# A minibinder at the surface of a pyridoxamine 5'-phosphate oxidase family protein

The target was a pyridoxamine 5'-phosphate oxidase family protein from a Spirochaetales bacterium.

Target sequence: MTVQEMLRKLDGLLEVSRVGILTTVDPEGYPRSRWMTPTFVPGREGMLYAVTSPTFAKTVQIAKHPKVGWIFQTRALDEIMTVHGKINIIENPALRQEVQEALGRNLSIFWRVNPREQDLVVLETVIEEITYFNPMKNERYKVVV

Starting binder: MEEYLEKFKAALGDEVDEETIRRAFRLARRVVRERLGVSPESDPFNQGIVLAANFEYFLERLQ

The two are predicted to dock like this:
Amino acid sequence: MTVQEMLRKLDGLLEVSRVGILTTVDPEGYPRSRWMTPTFVPGREGMLYAVTSPTFAKTVQIAKHPKVGWIFQTRALDEIMTVHGKINIIENPALRQEVQEALGRNLSIFWRVNPREQDLVVLETVIEEITYFNPMKNERYKVVV
Amino acid sequence: MEEYLEKFKAALGDEVDEETIRRAFRLARRVVRERLGVSPESDPFNQGIVLAANFEYFLERLQ
Repeated sequence: MTVQEMLRKLDGLLEVSRVGILTTVDPEGYPRSRWMTPTFVPGREGMLYAVTSPTFAKTVQIAKHPKVGWIFQTRALDEIMTVHGKINIIENPALRQEVQEALGRNLSIFWRVNPREQDLVVLETVIEEITYFNPMKNERYKVVV
Repeated sequence: MEEYLEKFKAALGDEVDEETIRRAFRLARRVVRERLGVSPESDPFNQGIVLAANFEYFLERLQ
């Protein structure tokens, strides 16, 4: 499996699952996990984007501990993918808009019911490693980016 | 999460019948509670996003 093939698998899995789990390290050294709705942005390959609130404790954790993990799975648990990488907070308004547009097909109803609820922060994960596991076929792949 | 049902009904009531909205909501709620397997003490903002993403997924398939 090439890096490009693994990125395409992850993009396809996100189309089906719509969600992933982000794990960060808090200031006390504990892993903290939460569901997120990440996406890829055209022209920004190898990077995974998500939005969150500016006051969320995980954004403070990111400033101190940028190494993160993601896990993605189908609802049937027959495909599982993980990502290891380093996460950043992006403040650029143009990139924020691009991410919101890329998320639009998966979050349009959320924005209809919460049009101005909170200021948004864009999280960018620079991908360093991707794994794939299909337990039904006993298939495992790993690539380093 | 329960407050989102009324929000979905208010936003979509002219486009989608109420029973379909309720069914999509119940399916999305079940996925969030049971199948993702994580009970994060997460930001309500992120919980709302995840719930809405799954609601939209099921709504598309119920129509």

None of these binders was made or assayed, and every structure and effect on binding is a prediction.

## The interface around target R18, W35 and T52

The first variant carried R61K, near the end of binder helix 3, where the arginine lay close to the like charge of target R18. Predicted affinity was essentially unchanged, and the starting design remained the incumbent, the design on which the next variant was built. The lysine found no lasting partner. Exchanging one positive side chain for another probably mattered little at this edge.

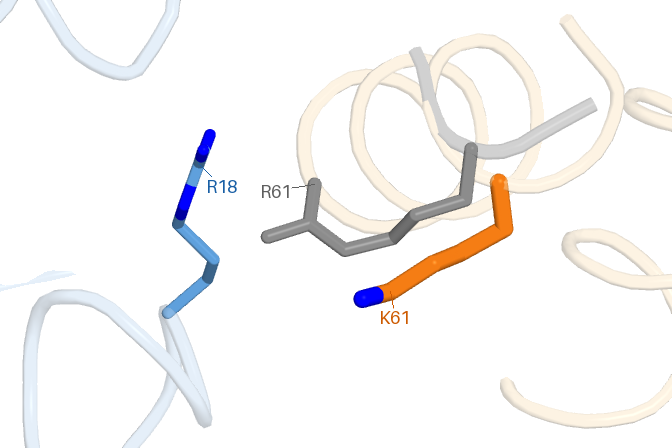
R61K beside target R18, with the old side chain in gray, the new one in orange and the target in blue. Dashes in these pictures mark polar contacts in a single prediction; the text counts only contacts that most of the models share.

V38D replaced a binder loop valine that rested against target W35. By the model, the variant was about as likely to bind as the incumbent, and it was set aside. The aspartate made no steady contact, which suggests that the valine's contact with the indole had been worth little.

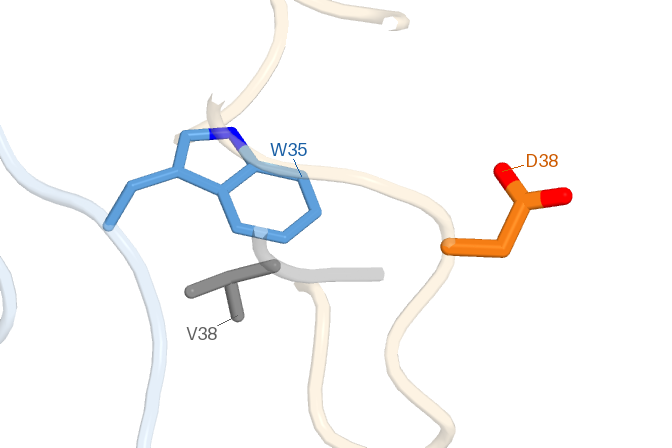
V38D near target W35, with the old binder laid onto the new pose.

F8Y+N46D altered two binder helices. F8 in helix 1 lay against target I109 and V113, while N46 in helix 3 formed a hydrogen bond with target T52. Predicted affinity rose, and the double mutant became the incumbent. Both new residues kept their predecessors' partners, so the contacts do not explain the gain. A carboxylate may accept a stronger hydrogen bond than an amide, but neither mutation was tried alone.

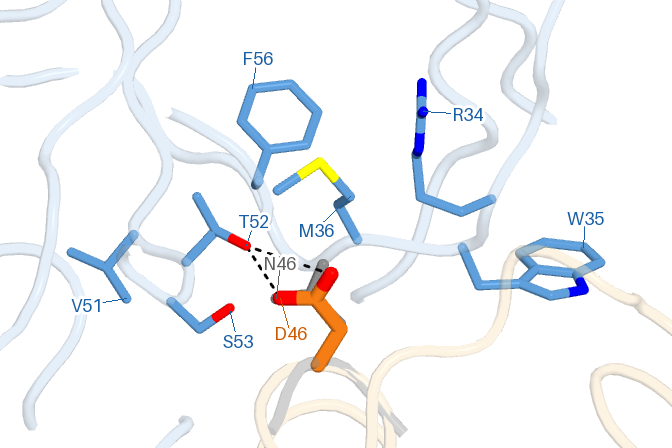
N46D among target R34, W35, M36, V51, T52, S53 and F56.

A53M enlarged a helix 3 residue that only grazed target R18, T37, N106 and L107. Predicted affinity fell steeply, and the mutation was dropped. The model could no longer place the binder with confidence. The alanine probably sat where the helix approached the target too closely to admit methionine, since light contact need not mean spare room.

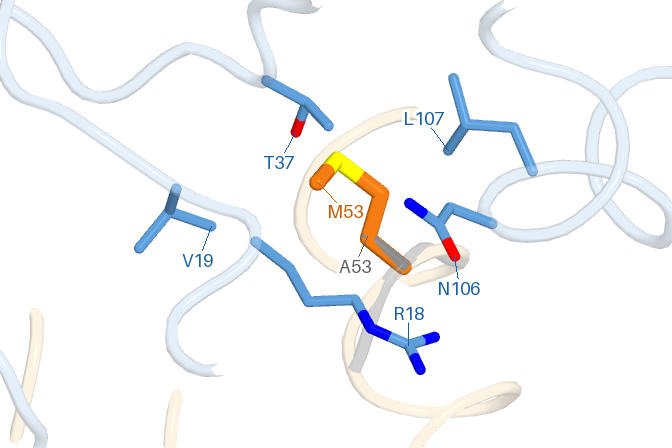
A53M laid onto the earlier design's pose, with target R18, V19, T37, N106 and L107.

In binder helix 2, L36D put a charge in place of a leucine that leaned on target W35. Predicted affinity held level, and the incumbent stood. The aspartate still lay against the tryptophan, while binder E41 gained a hydrogen bond to target Q61, and binder F45 and D46 reached target V51 and M36, respectively. These adjustments may have offset the lost hydrophobic surface.

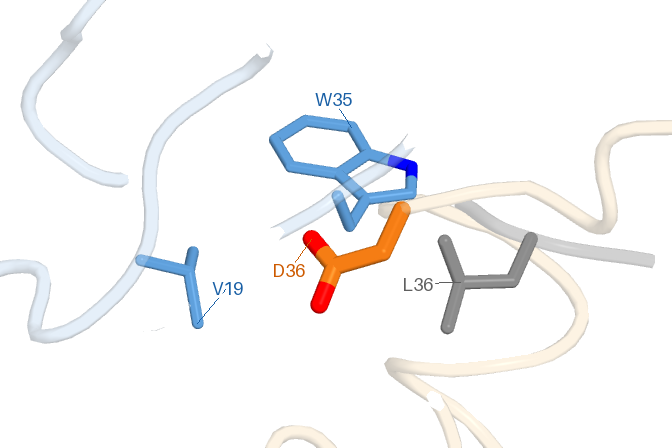
L36D near target V19 and W35, with the old binder laid onto the new pose.

Y57F removed the hydroxyl from a helix 3 tyrosine lying against target R18 and R75. The model found binding about equally likely, and the tyrosine was retained. Phenylalanine touched target V16 and R75, so the ring appeared sufficient without its hydroxyl.

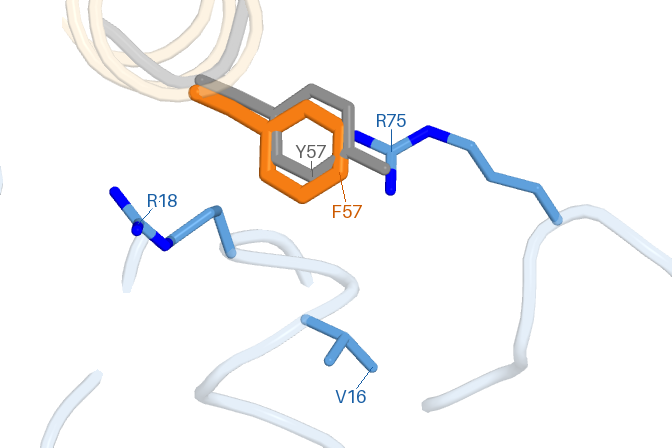
Y57F with target V16, R18 and R75.

## The target helix from L107 to V113

K7H changed a lysine in binder helix 1 that lay along target V113. This variant was less likely to bind, by the model, and was discarded. No reliable binding geometry emerged. Possibly the flexible hydrocarbon stem of lysine covered the valine in a way that a shorter, stiffer histidine could not.

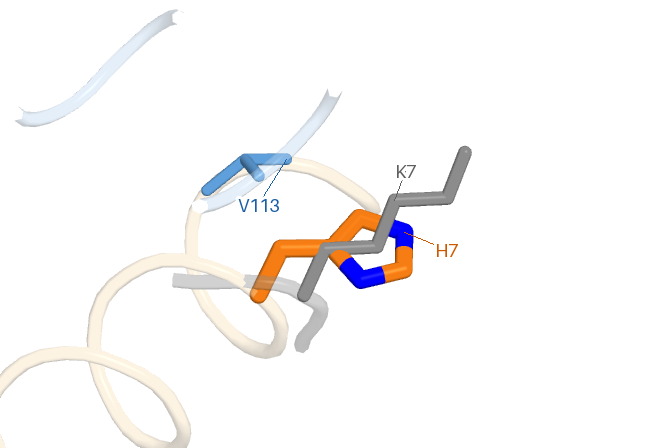
K7H beside target V113.

A52E introduced an acid into helix 3, where the alanine's methyl group met target F110. A large fall in predicted affinity followed, and alanine stayed. The modelled complex was too uncertain to show new contacts. Glutamate would probably have both crowded the aromatic ring and buried a charge against it.

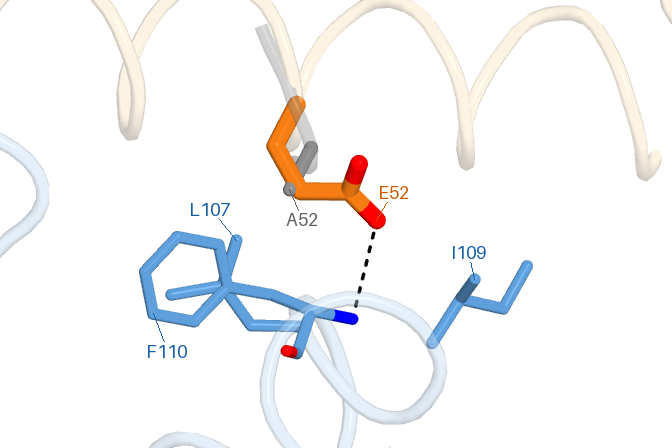
A52E with target L107, I109 and F110.

I49V+F55L trimmed two hydrophobic side chains of helix 3. Binder I49 had nestled among target V51, L107 and F110, and binder F55 had covered target I109. Predicted affinity fell, and the pair was rejected. The binder's placement became uncertain. Smaller side chains may have left this nonpolar patch underfilled, although the loss cannot be assigned to either mutation.

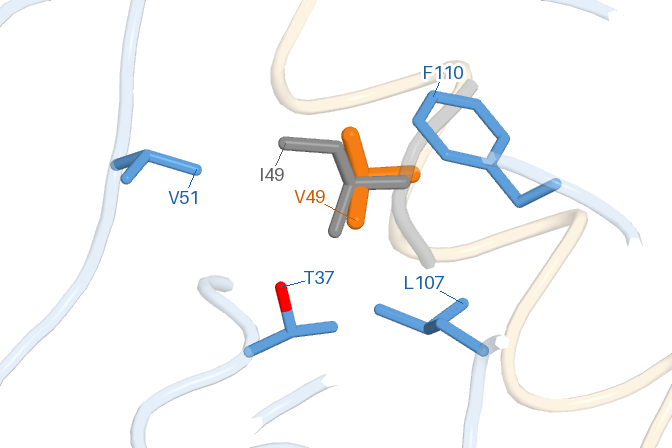
I49V with target T37, V51, L107 and F110.

L12R replaced a helix 1 leucine that also touched target I109. By the model, binding became far less likely, so the incumbent was kept. No dependable arrangement of the two proteins was found. Arginine presumably spoiled a hydrophobic contact while bringing positive charge close to target R112.

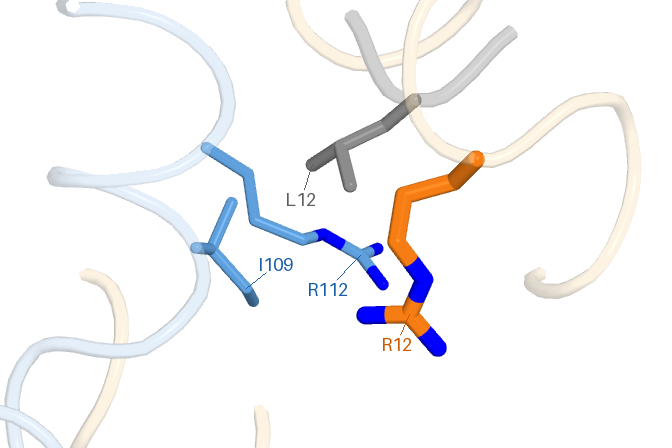
L12R near target I109 and R112.

## The target strands and the adjoining hydrophobic patch

R35M+V50I combined a mutation in helix 2, where binder R35 merely brushed target R75, with one in helix 3, where binder V50 sat on target V19, W35 and M36. Predicted affinity scarcely moved, and neither mutation was carried forward. The methionine had no stable partner, the isoleucine kept only target W35, and binder F45 gained target V51. Extra bulk at position 50 apparently bought no extra packing there, though opposing effects of the two mutations could have cancelled.

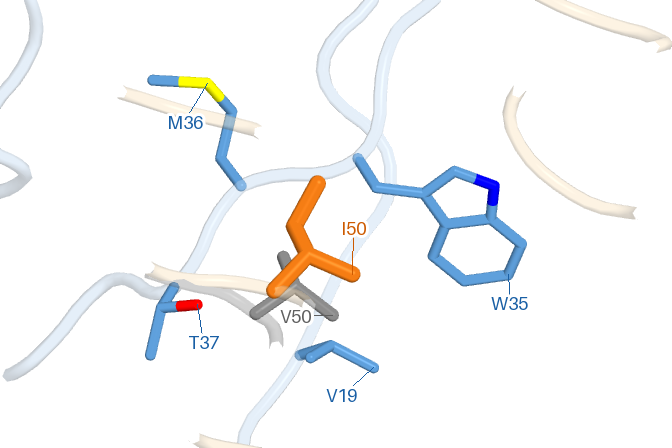
V50I with target V19, W35, M36 and T37.

I49M exchanged the branched binder residue facing target V51, L107 and F110 for a longer, unbranched one. Predicted affinity rose, making this variant the incumbent. Methionine preserved those contacts and extended to target T37 and W111. Elsewhere, binder R35 formed a hydrogen bond to the backbone of target R75, binder D46 met target M36, and binder F45 traded target S53 for W111. The flexible chain probably filled the pocket more completely, a reading consistent with the earlier loss in the variant containing valine here.

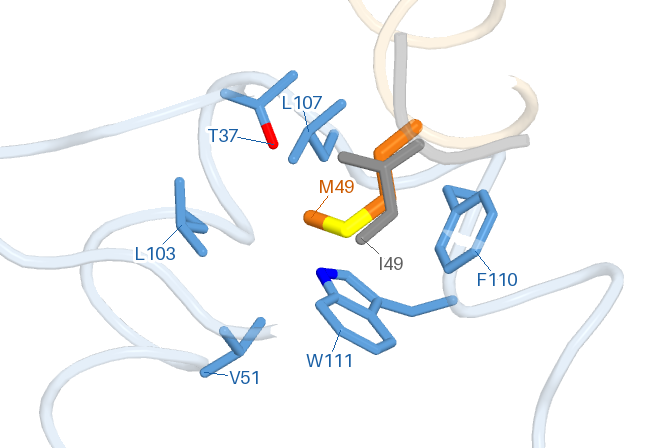
I49M among target T37, V51, L103, L107, F110 and W111.

Y8I removed the helix 1 ring that covered target I109 and V113. The variant was about as likely to bind, by the model, and tyrosine remained. Isoleucine only skimmed target V113, but the surroundings adjusted. Binder Y4 reached target F110, and binder E56 exchanged its contact with target N106 for one with L107 and a hydrogen bond to the F110 backbone. Binder F45 lost target W111 and E117. The gains may have balanced the losses, leaving the ring dispensable.

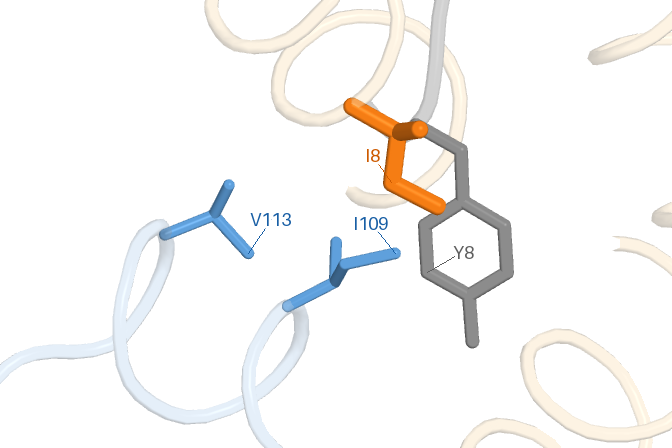
Y8I beside target I109 and V113.

F45I came at the start of helix 3, where phenylalanine spread across target V51, T52, F110, W111, E117 and L120. Predicted affinity rose sharply, and the variant took over as incumbent. Isoleucine touched just target S53, E117 and L120. Binder E41 also lost a salt bridge to target R32, and binder E56 a hydrogen bond to target S108. These contacts do not account for the improvement, though a smaller side chain may have let the helix settle with less strain.

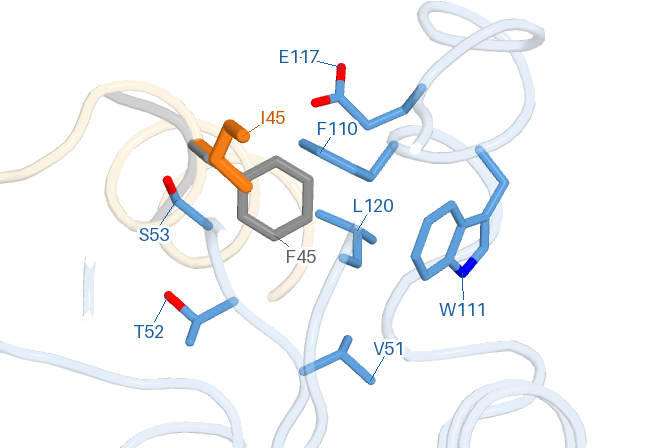
F45I among target V51, T52, S53, F110, W111, E117 and L120.

## The polar rim near target R75 and N106

E56M replaced a helix 3 glutamate that lay against target N106 and I109 and hydrogen-bonded to the latter's backbone. There was no appreciable change in predicted affinity, and glutamate was kept. Methionine maintained the packing without the hydrogen bond, and binder E41 regained its salt bridge to target R32. The body of the side chain seemed to matter more than its charge.

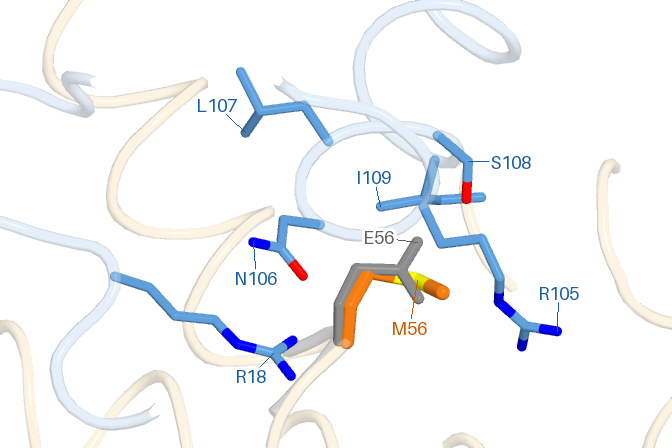
E56M with target R18, R105, N106, L107, S108 and I109.

R35M was next tried alone, with the binder arginine now hydrogen-bonded to the backbone of target R75. Predicted affinity fell, and the arginine stayed. Methionine made no persistent contact, although binder E41 again paired with target R32. The lost hydrogen bond is the likely cause. It was absent from the incumbent on which R35M+V50I was built, which could explain why that variant was neutral.

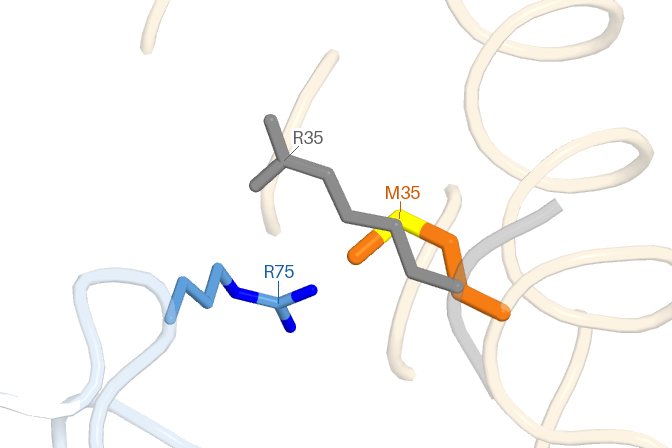
R35M beside target R75.

E34Q+S42T changed a helix 2 residue and a loop residue of the binder, neither in regular contact with the target. The modelled likelihood of binding stayed much the same, and the pair was not adopted. Neither new side chain engaged the target, probably explaining the indifference. A backbone hydrogen bond from binder L36 to target W35 disappeared without evident cost.

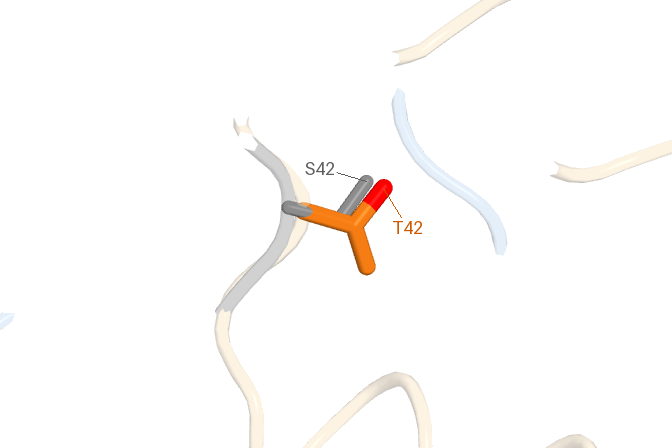
S42T, with no target residue near enough to be drawn.

Y57D placed an acid where the binder's ring lay across target V16, R18 and R75. The model judged this variant less likely to bind, and it was dropped. Aspartate formed a salt bridge with target R75 and still touched R18, but no longer reached V16. Among other shifts, binder D43 lost its hydrogen bond to target T55, while binder E41 and E56 engaged target R32 and S108, respectively. Since phenylalanine had been tolerated, the ring's broad surface was probably worth more than an ion pair competing with water.

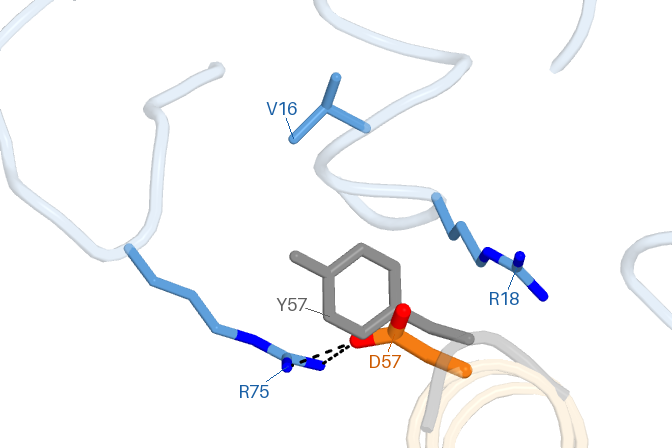
Y57D with target V16, R18 and R75.

E56G removed the binder side chain that rested on target N106 and I109 and bonded to the I109 backbone. Predicted affinity fell, leaving the incumbent in place. Glycine had only a glancing contact with target R18. Binder A53 also met that arginine, and binder E41 paired with target R32. Because methionine had served as well as glutamate, lost packing and glycine's poor helix propensity are likelier causes than lost charge.

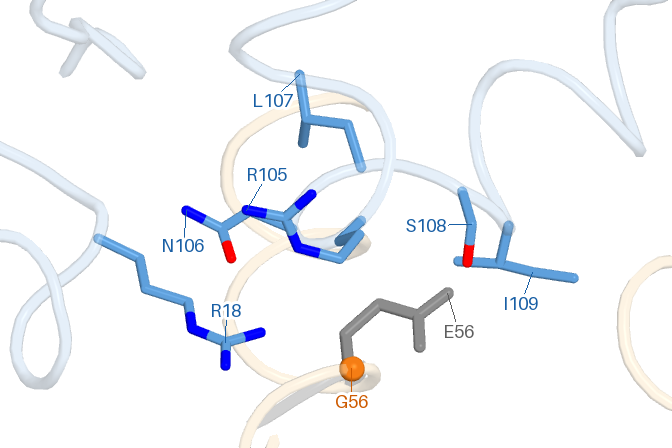
E56G with target R18, R105, N106, L107, S108 and I109.

## The interface as a whole

The best design carried F8Y+F45I+N46D+I49M. Its predicted affinity was far above that of the starting binder, and its interface was modelled with confidence.

Final binder: MEEYLEKYKAALGDEVDEETIRRAFRLARRVVRERLGVSPESDPIDQGMVLAANFEYFLERLQ

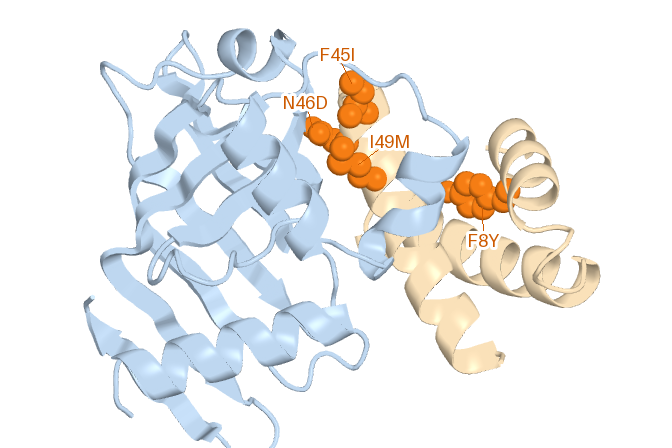
The final complex, with the target in pale blue, the binder in pale orange and the side chains that differ from the start as orange spheres.

The predictions favored a binder whose helix 3 carried the interface with closely fitted hydrophobic side chains. The clearest preferences were isoleucine over phenylalanine at position 45, beside target L120, and methionine at 49, reaching among target T37, V51, L107 and F110. Positions 52 and 53 did best as alanine, position 56 with a long side chain, charged or not, and position 57 with an aromatic ring against target V16 and R75. In helix 1, the model favored keeping K7 against target V113 and L12 against target I109.

Among the polar contacts, the predictions supported binder R35 once it reached the backbone of target R75. Binder D46, bonded to target T52, was favored together with binder Y8, though their shares were not separated. Binder positions 8, 34, 36, 38, 42, 50 and 61 tolerated the replacements tried, some only tested in pairs. By the model, the changes most to be avoided were large charged residues at 12 and 52 and added bulk at 53. Lesser predicted losses came from histidine at 7, methionine in place of the bonded arginine at 35, shrinking 49 and 55 together, glycine at 56, and trading the ring at 57 for a salt bridge.